# Design review: a nanobody against phosphoribosylaminoimidazole-succinocarboxamide synthase 1

Target sequence: MTTRRKKIYEGKAKILYEGPEPGTLIQYFKDDATAFNAQKKAILEGKGVINNRISEYIMTRLNGIGVQNHFIRRLNLREQLIKEVEIVPLEVVVRNIAAGSIATRLGLTEGQPLPRSIIEFYYKDDKLGDPMVTEEHITAFNWAATQEIDDMMAMALRVNDYLSGLFAGVGITLVDFKVEFGRVYEGDFSRVILADEISPDSCRLWDTVTNEKLDKDRFRRDLGNVIESYTEVARRLGIMKEMPTVIQGGVH

Starting nanobody: DVQLVESGGGLVQPGGSLRLSCAYSGSTSSLTIMDWYRQAPGKERELVAGIPLRGVLGADSTNYADSVKGRFTISRDSAKNTVYLQMNSLKPEDTAVYYCNAAEPDDEYLYEYWGQGTQVTVSS

In silico complex, binder last:
Amino acid sequence: MTTRRKKIYEGKAKILYEGPEPGTLIQYFKDDATAFNAQKKAILEGKGVINNRISEYIMTRLNGIGVQNHFIRRLNLREQLIKEVEIVPLEVVVRNIAAGSIATRLGLTEGQPLPRSIIEFYYKDDKLGDPMVTEEHITAFNWAATQEIDDMMAMALRVNDYLSGLFAGVGITLVDFKVEFGRVYEGDFSRVILADEISPDSCRLWDTVTNEKLDKDRFRRDLGNVIESYTEVARRLGIMKEMPTVIQGGVH
Amino acid sequence: DVQLVESGGGLVQPGGSLRLSCAYSGSTSSLTIMDWYRQAPGKERELVAGIPLRGVLGADSTNYADSVKGRFTISRDSAKNTVYLQMNSLKPEDTAVYYCNAAEPDDEYLYEYWGQGTQVTVSS
Repeated sequence: MTTRRKKIYEGKAKILYEGPEPGTLIQYFKDDATAFNAQKKAILEGKGVINNRISEYIMTRLNGIGVQNHFIRRLNLREQLIKEVEIVPLEVVVRNIAAGSIATRLGLTEGQPLPRSIIEFYYKDDKLGDPMVTEEHITAFNWAATQEIDDMMAMALRVNDYLSGLFAGVGITLVDFKVEFGRVYEGDFSRVILADEISPDSCRLWDTVTNEKLDKDRFRRDLGNVIESYTEVARRLGIMKEMPTVIQGGVH
Repeated sequence: DVQLVESGGGLVQPGGSLRLSCAYSGSTSSLTIMDWYRQAPGKERELVAGIPLRGVLGADSTNYADSVKGRFTISRDSAKNTVYLQMNSLKPEDTAVYYCNAAEPDDEYLYEYWGQGTQVTVSS
């Protein structure tokens, strides 16, 4: 017996399909990895399975502390049921330690603590390479209203506080992360909620003692052991440690 | 043109065990995940367990519903194109039709394949 769901959108690492109910979508986690505006690509077999579980874990807990998001439930190893939202065309980045583009742009040493958490906005447009934008750009081009920007910043800082504590509790330093937001409509009113995912694809995560990278920078820099490192994050969070299971199946 | 066929269901006493099999055939090279679902009378179908069909992910990548953790074990035999669900310490609440499921994305759709189901009945 075969059924099918229409594809709504395909991104670099995820696909959105029609959901089983009005106002829902299925988010499918791919194994595709891309970096440097899609100039570096690979298939990291199993990546989507791990990220699906990590994002479920985090998004569930964020809902529990009042940071509303699109996650409804995980359907299986690759699929989540999510709320349909109107994506705000921005990436919101929170940085705690110098790494990546902020280090290059401002001449900082990687690993240098920042004076405080810094929020940056990037315009989502692959042709432009997701350029950094200011609040003046956002409001002038009507990508978001002033109140929506204030709400996204407040939520992003709450996410930063939660994730910093969560990861510190398992010996991981949250260096930075990226989130996305979408609008939900309630009659004539709307509000923004978190969308997309939170996982080692969207965070920089370093072992607190060794500074070993446990995130997508291992792919970006060809450090190897990408899947092993993502699995280690899941293991430290308690997502994958409870039950040994037979891989390969092999024997009846 | 993927076919899934379940077997191994039956009647068992509480505390007993059963092993379900799901044989997959046809154009299966693009399948990456196999899942077991179950549906009790009057209830919605629910995920029971899932396993990657291939790749480097270890045993920790398998998935279990909370209600079956520690009692059920999913496994696979790639040489036989078969996925197994070993069900131990069975309870009356495990009574359901059990289905195996796989999904395959293409350019326009996500295709979902289902077996015919196999009945598991746990009663005194």

The site on phosphoribosylaminoimidazole-succinocarboxamide synthase 1 had two main parts. The nanobody's CDR3 ran along the target's N-terminal strand, making backbone hydrogen bonds from Met1 to Lys7. CDR1, CDR2 and nearby framework residues met the target around Glu45 to Ile50 and Arg74 to Arg78.

All structures and binding outcomes were computed, and none was measured in the lab. Numbering is sequential along each chain rather than by an antibody scheme, and every mutation was in the binder.

## Round 1: D106E

Compared with the starting design, the binder carrying D106E showed a large loss of predicted affinity. In CDR3, Asp106 had made a backbone hydrogen bond to target Lys7. Glutamate kept the charge and added one carbon, yet the variant could not be placed reliably, leaving the loss unexplained.

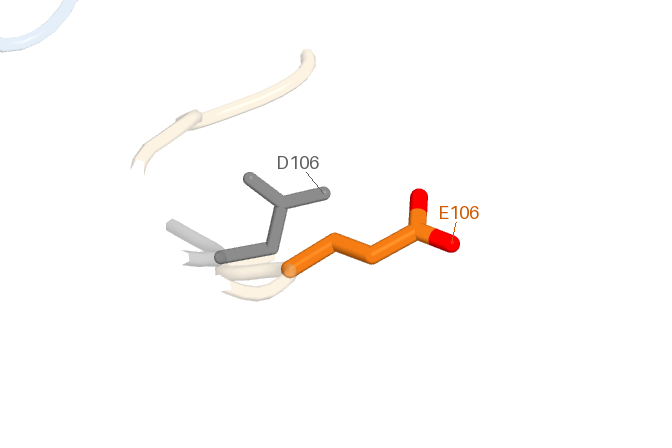
D106E laid onto the earlier pose, with the old side chain gray, the new one orange and no target residue (blue in other close-ups) near enough to draw. Here and below, any dashes link polar atoms that lie close in one sampled model; the text counts only contacts that most of the models share.

## Round 2: Y109V

Swapping in Y109V left the nanobody a weaker predicted binder. Tyr109 in CDR3 had rested against target Arg4, Arg5 and Lys6, which valine only grazed. The aromatic ring probably covered these long basic side chains better.

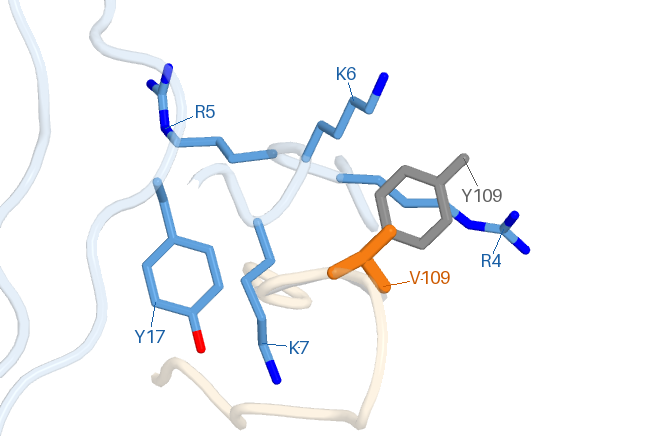
Y109V with target Arg4, Arg5, Lys6, Lys7 and Tyr17.

## Round 3: G50N

For G50N, the computed verdict was strongly detrimental. Gly50 in CDR2 had made only glancing contact with target Leu77, and the variant had no dependable binding pose. There may have been no room for a side chain here.

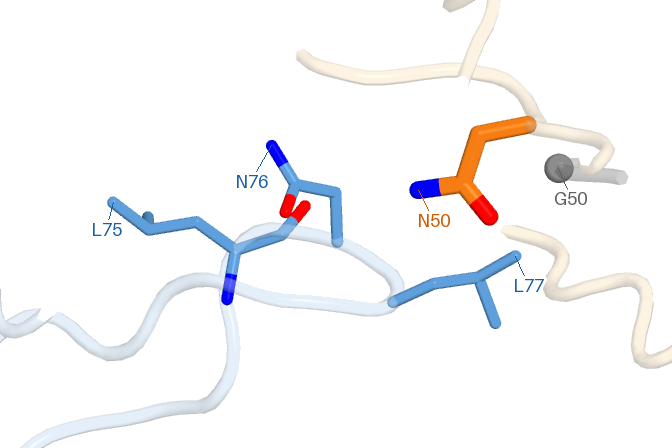
G50N with target Leu75, Asn76 and Leu77.

## Round 4: G58Y

Against the current lead, still the starting design, G58Y lost predicted affinity. Gly58 in CDR2 had no consistent target contact. Tyrosine reached target Ile227, but the binder's neighbouring Leu57 came away from target Gly46, suggesting that the ring disturbed the loop's fit.

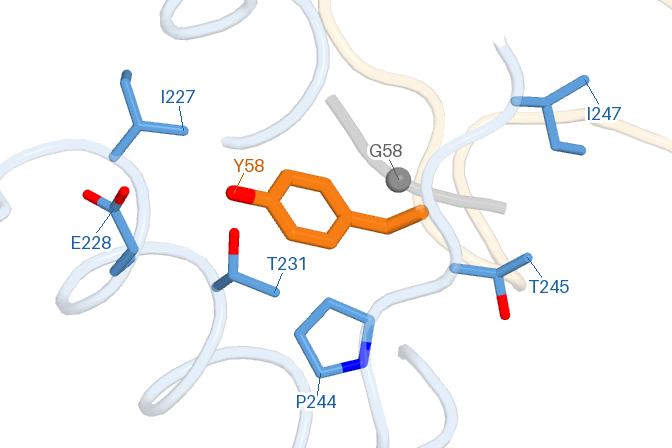
G58Y with target residues including Ile227, Glu228 and Thr231.

## Round 5: D35N

Introducing D35N was predicted to make binding much weaker. Asp35 in CDR1 had only brushed target Asn76, yet its neutral counterpart gave no trustworthy pose. The carboxylate may have helped organize the binder's own surface, though the contacts did not establish this.

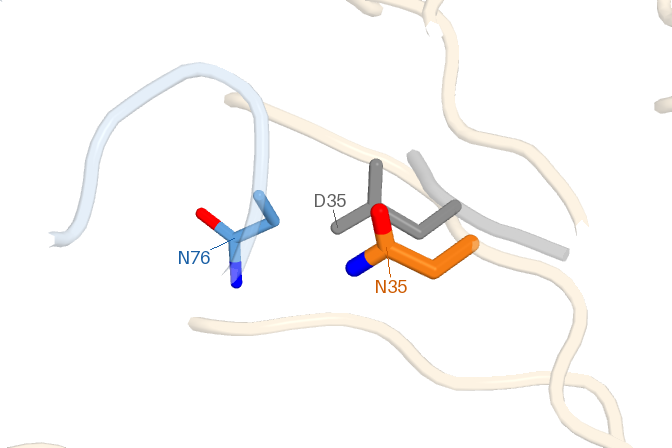
D35N with target Asn76.

## Round 6: I33D

The prediction for I33D was beneficial, and the variant became the current lead. Ile33 in CDR1 had lain against target Leu77 and Arg78. Aspartate kept both contacts and added a salt bridge to that arginine, a charge pairing that probably accounted for the gain.

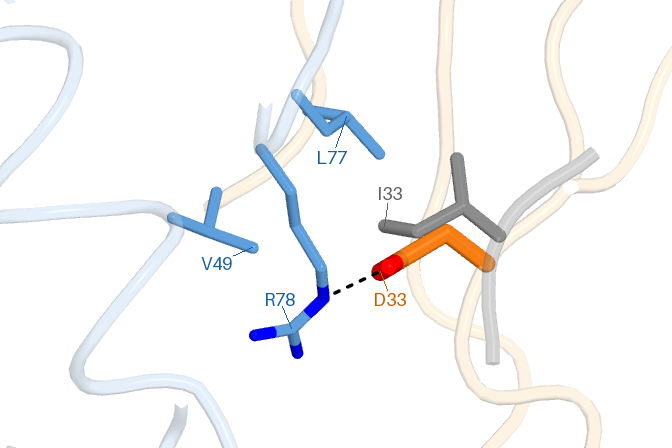
I33D with target Val49, Leu77 and Arg78.

## Round 7: P52L

Relative to the current lead, adding P52L brought a large gain in predicted affinity, and it was carried forward with I33D. Pro52 in CDR2 had skimmed target Leu77, and leucine made similarly light contact with target Val49, Leu77 and Arg78.

The pose shifted, however: binder Leu57 settled against target Val49, binder Asp60 formed a salt bridge with target Arg53, and binder Pro105 met target Ile15. The benefit probably came more from this reseating than from leucine's own contacts.

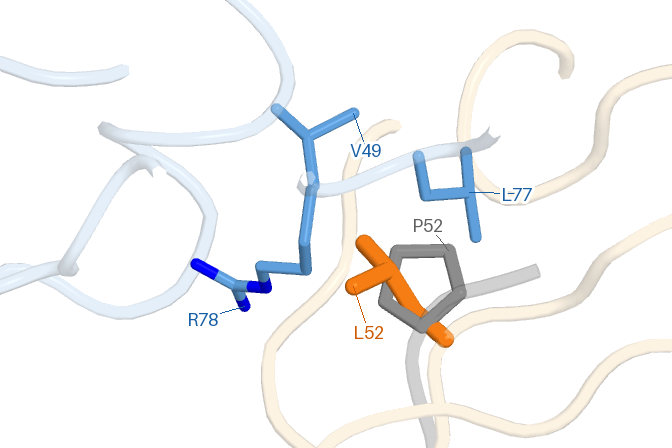
P52L with target Val49, Leu77 and Arg78.

## Round 8: L110D

Swapping in L110D left a far weaker predicted binder. Leu110 in CDR3 had paired its backbone with that of target Arg5 and nestled against target Tyr17 and Tyr28. The variant had no reliable pose, plausibly because burying a charge against those rings was costly.

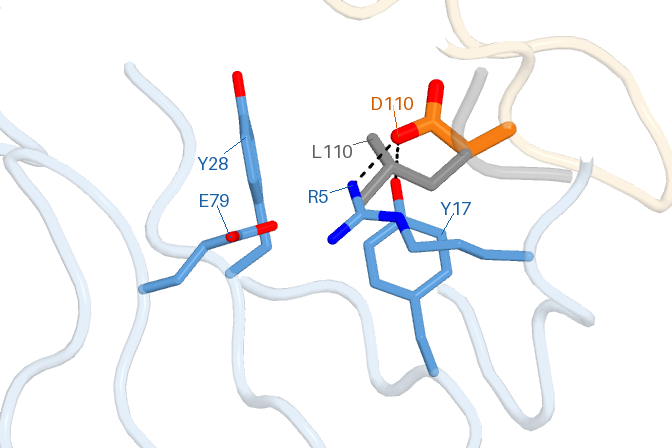
L110D with target Arg5, Tyr17, Tyr28 and Glu79.

## Round 9: Y111D

The computed verdict on Y111D was strongly detrimental. In CDR3, tyrosine's packing against target Arg4 gave way to a salt bridge. Binder Asp106 also paired with that arginine, and binder Thr32 gained a hydrogen bond to target Arg78. These polar gains apparently could not replace the aromatic surface.

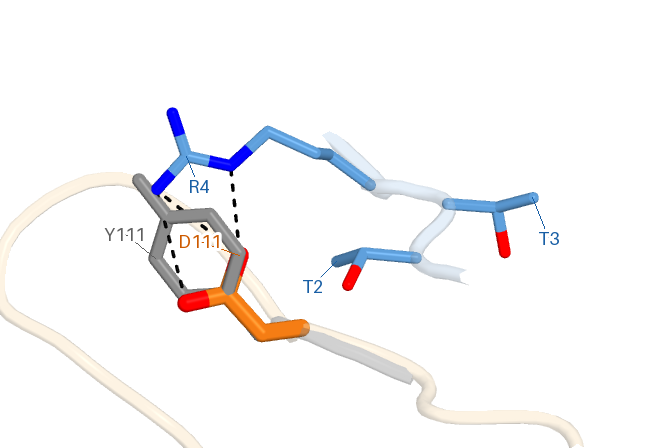
Y111D with target Thr2, Thr3 and Arg4.

## Round 10: L110Y

Compared with the current lead, L110Y showed a large drop in predicted affinity. Tyrosine kept leucine's contacts, pressed against target Arg5 and hydrogen-bonded to target Glu79. Among other changes, binder Asn63 lost its hydrogen bond to target Arg74, and binder Tyr109 left target Arg5. The ring may have been too bulky to fit without displacing other contacts.

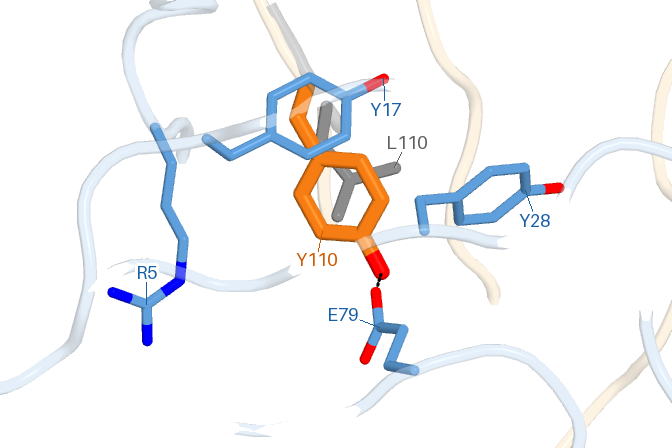
L110Y with target Arg5, Tyr17, Tyr28 and Glu79.

## Round 11: A103T

With A103T, the nanobody was predicted to bind about equally well, and the mutation was not kept. Ala103 in CDR3 had grazed target Glu79, and threonine added only a faint contact with target Tyr28. Binder Glu112 no longer sat near the target's like-charged Glu79, but this brought no evident benefit.

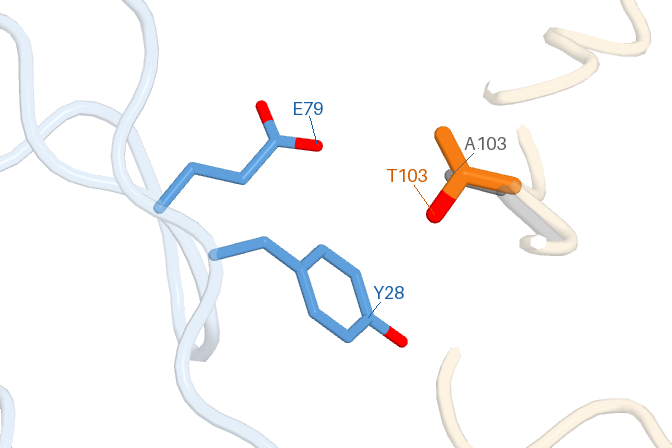
A103T with target Tyr28 and Glu79.

## Round 12: D35P

D35P came out as strongly detrimental in the prediction. Proline sat closer against target Asn76 than aspartate had, and binder Tyr37 and Thr32 gained contacts with target Leu75 and Arg78, respectively. However, the binder lost Gly55's hydrogen bond to target Glu45, Asp60's salt bridge to target Arg53 and Pro105's contact with target Ile15. Proline's rigid backbone may have altered how the nanobody sat.

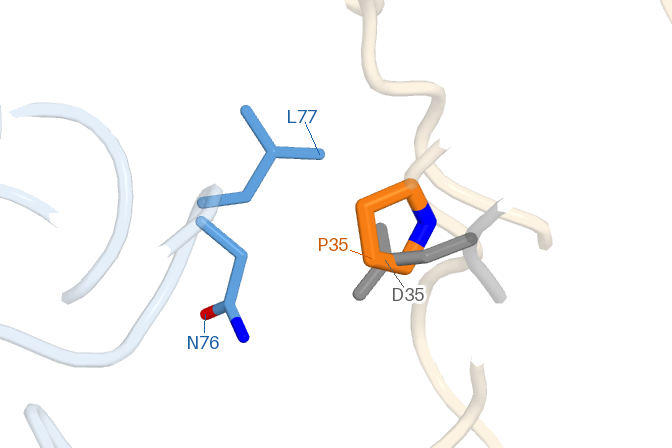
D35P with target Asn76 and Leu77.

## Round 13: D35F

Against the current lead, the binder carrying D35F lost predicted affinity. Phenylalanine turned light contacts with target Asn76 and Leu77 into firm packing, while binder Asn63 lost its hydrogen bond to target Arg74. Since asparagine and proline had also fared worse, the position seemed to prefer aspartate, for reasons the contacts left unclear.

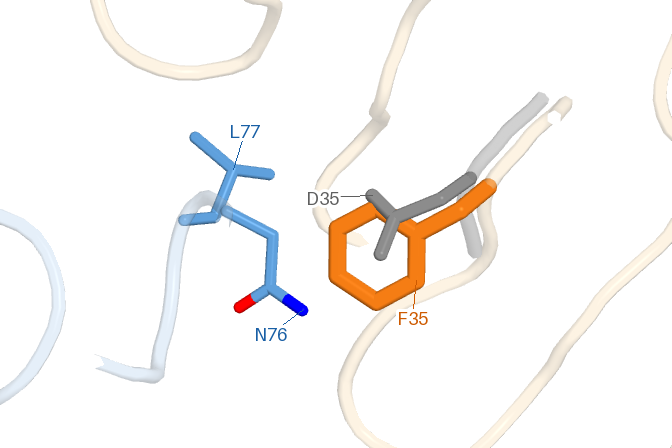
D35F with target Asn76 and Leu77.

## Round 14: L110N

Introducing L110N made predicted binding much weaker. Asparagine kept the backbone bond to target Arg5 and the contact with target Tyr17, but lost target Tyr28. Binder Pro105 also parted from target Ile15 and Tyr28. Alongside the aspartate and tyrosine results, this suggested a need for a medium-sized hydrophobic side chain.

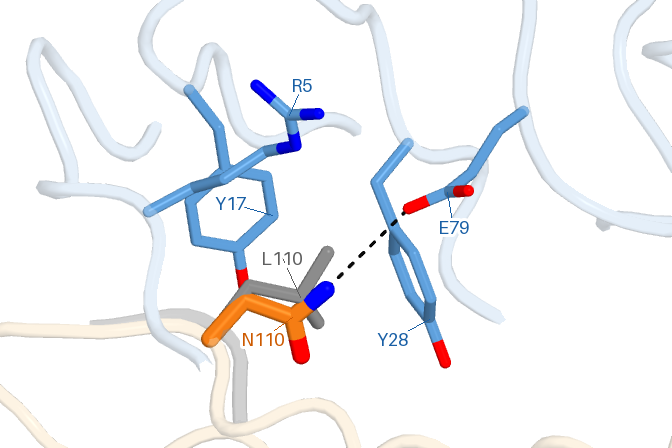
L110N with target Arg5, Tyr17, Tyr28 and Glu79.

## Round 15: Y109K

For Y109K, the modelled effect was strongly detrimental. Where tyrosine had spanned target Arg4 to Lys6, lysine lay against Arg4 alone, bringing like charges together. Binder Asn63 lost its bond to target Arg74, and binder Trp114 its packing against target Met1. Repulsion probably compounded the loss of the ring.

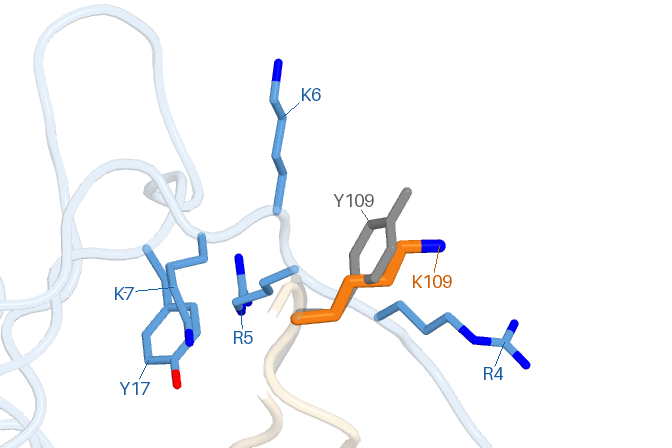
Y109K with target Arg4, Arg5, Lys6, Lys7 and Tyr17.

## Round 16: Y113G

Relative to the current lead, Y113G showed a large loss of predicted affinity. Tyr113 in CDR3 had covered target Thr2, which glycine scarcely reached. Binder Arg54 and Gly55 also lost their bonds to target Glu45, and binder Leu110 came off target Tyr28. Removing the ring and loosening the backbone may have unsettled the wider interface.

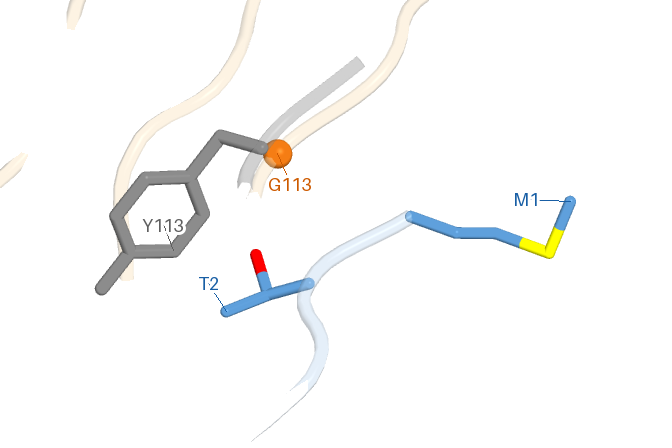
Y113G with target Met1 and Thr2, the old binder laid onto the new pose.

## The final design

The best design carried I33D+P52L and was predicted to bind far better than the starting nanobody.

Final sequence: DVQLVESGGGLVQPGGSLRLSCAYSGSTSSLTDMDWYRQAPGKERELVAGILLRGVLGADSTNYADSVKGRFTISRDSAKNTVYLQMNSLKPEDTAVYYCNAAEPDDEYLYEYWGQGTQVTVSS

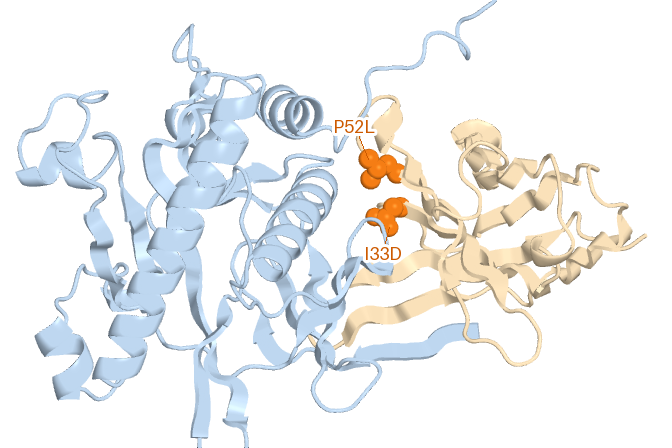
The final complex, with the target pale blue, the binder pale orange and the I33D+P52L side chains as orange spheres.

## What this target wants from a binder

The predictions favored a CDR3 paired backbone to backbone with the target's N-terminal strand, with binder Glu112 forming a salt bridge to target Arg5. Tyrosines at binder positions 109, 111 and 113 supplied broad packing surfaces and outperformed every replacement tried. Binder position 110 favored hydrophobic leucine against target Tyr17 and Tyr28 over charged, polar or bulkier alternatives.

On the other part of the site, the predictions favored aspartate at binder position 33, facing target Arg78, and leucine at binder position 52. In that pose, binder Leu57 covered target Gly46, Val49 and Ile50, while binder Arg54 and Asp60 paired with target Glu45 and Arg53, respectively.

The predictions argued against replacing binder Asp35, lengthening binder Asp106, enlarging binder Gly50 or Gly58, or trading the CDR3 tyrosines for small or charged residues. An added salt bridge was favored where the existing packing survived, but not where it displaced an aromatic contact.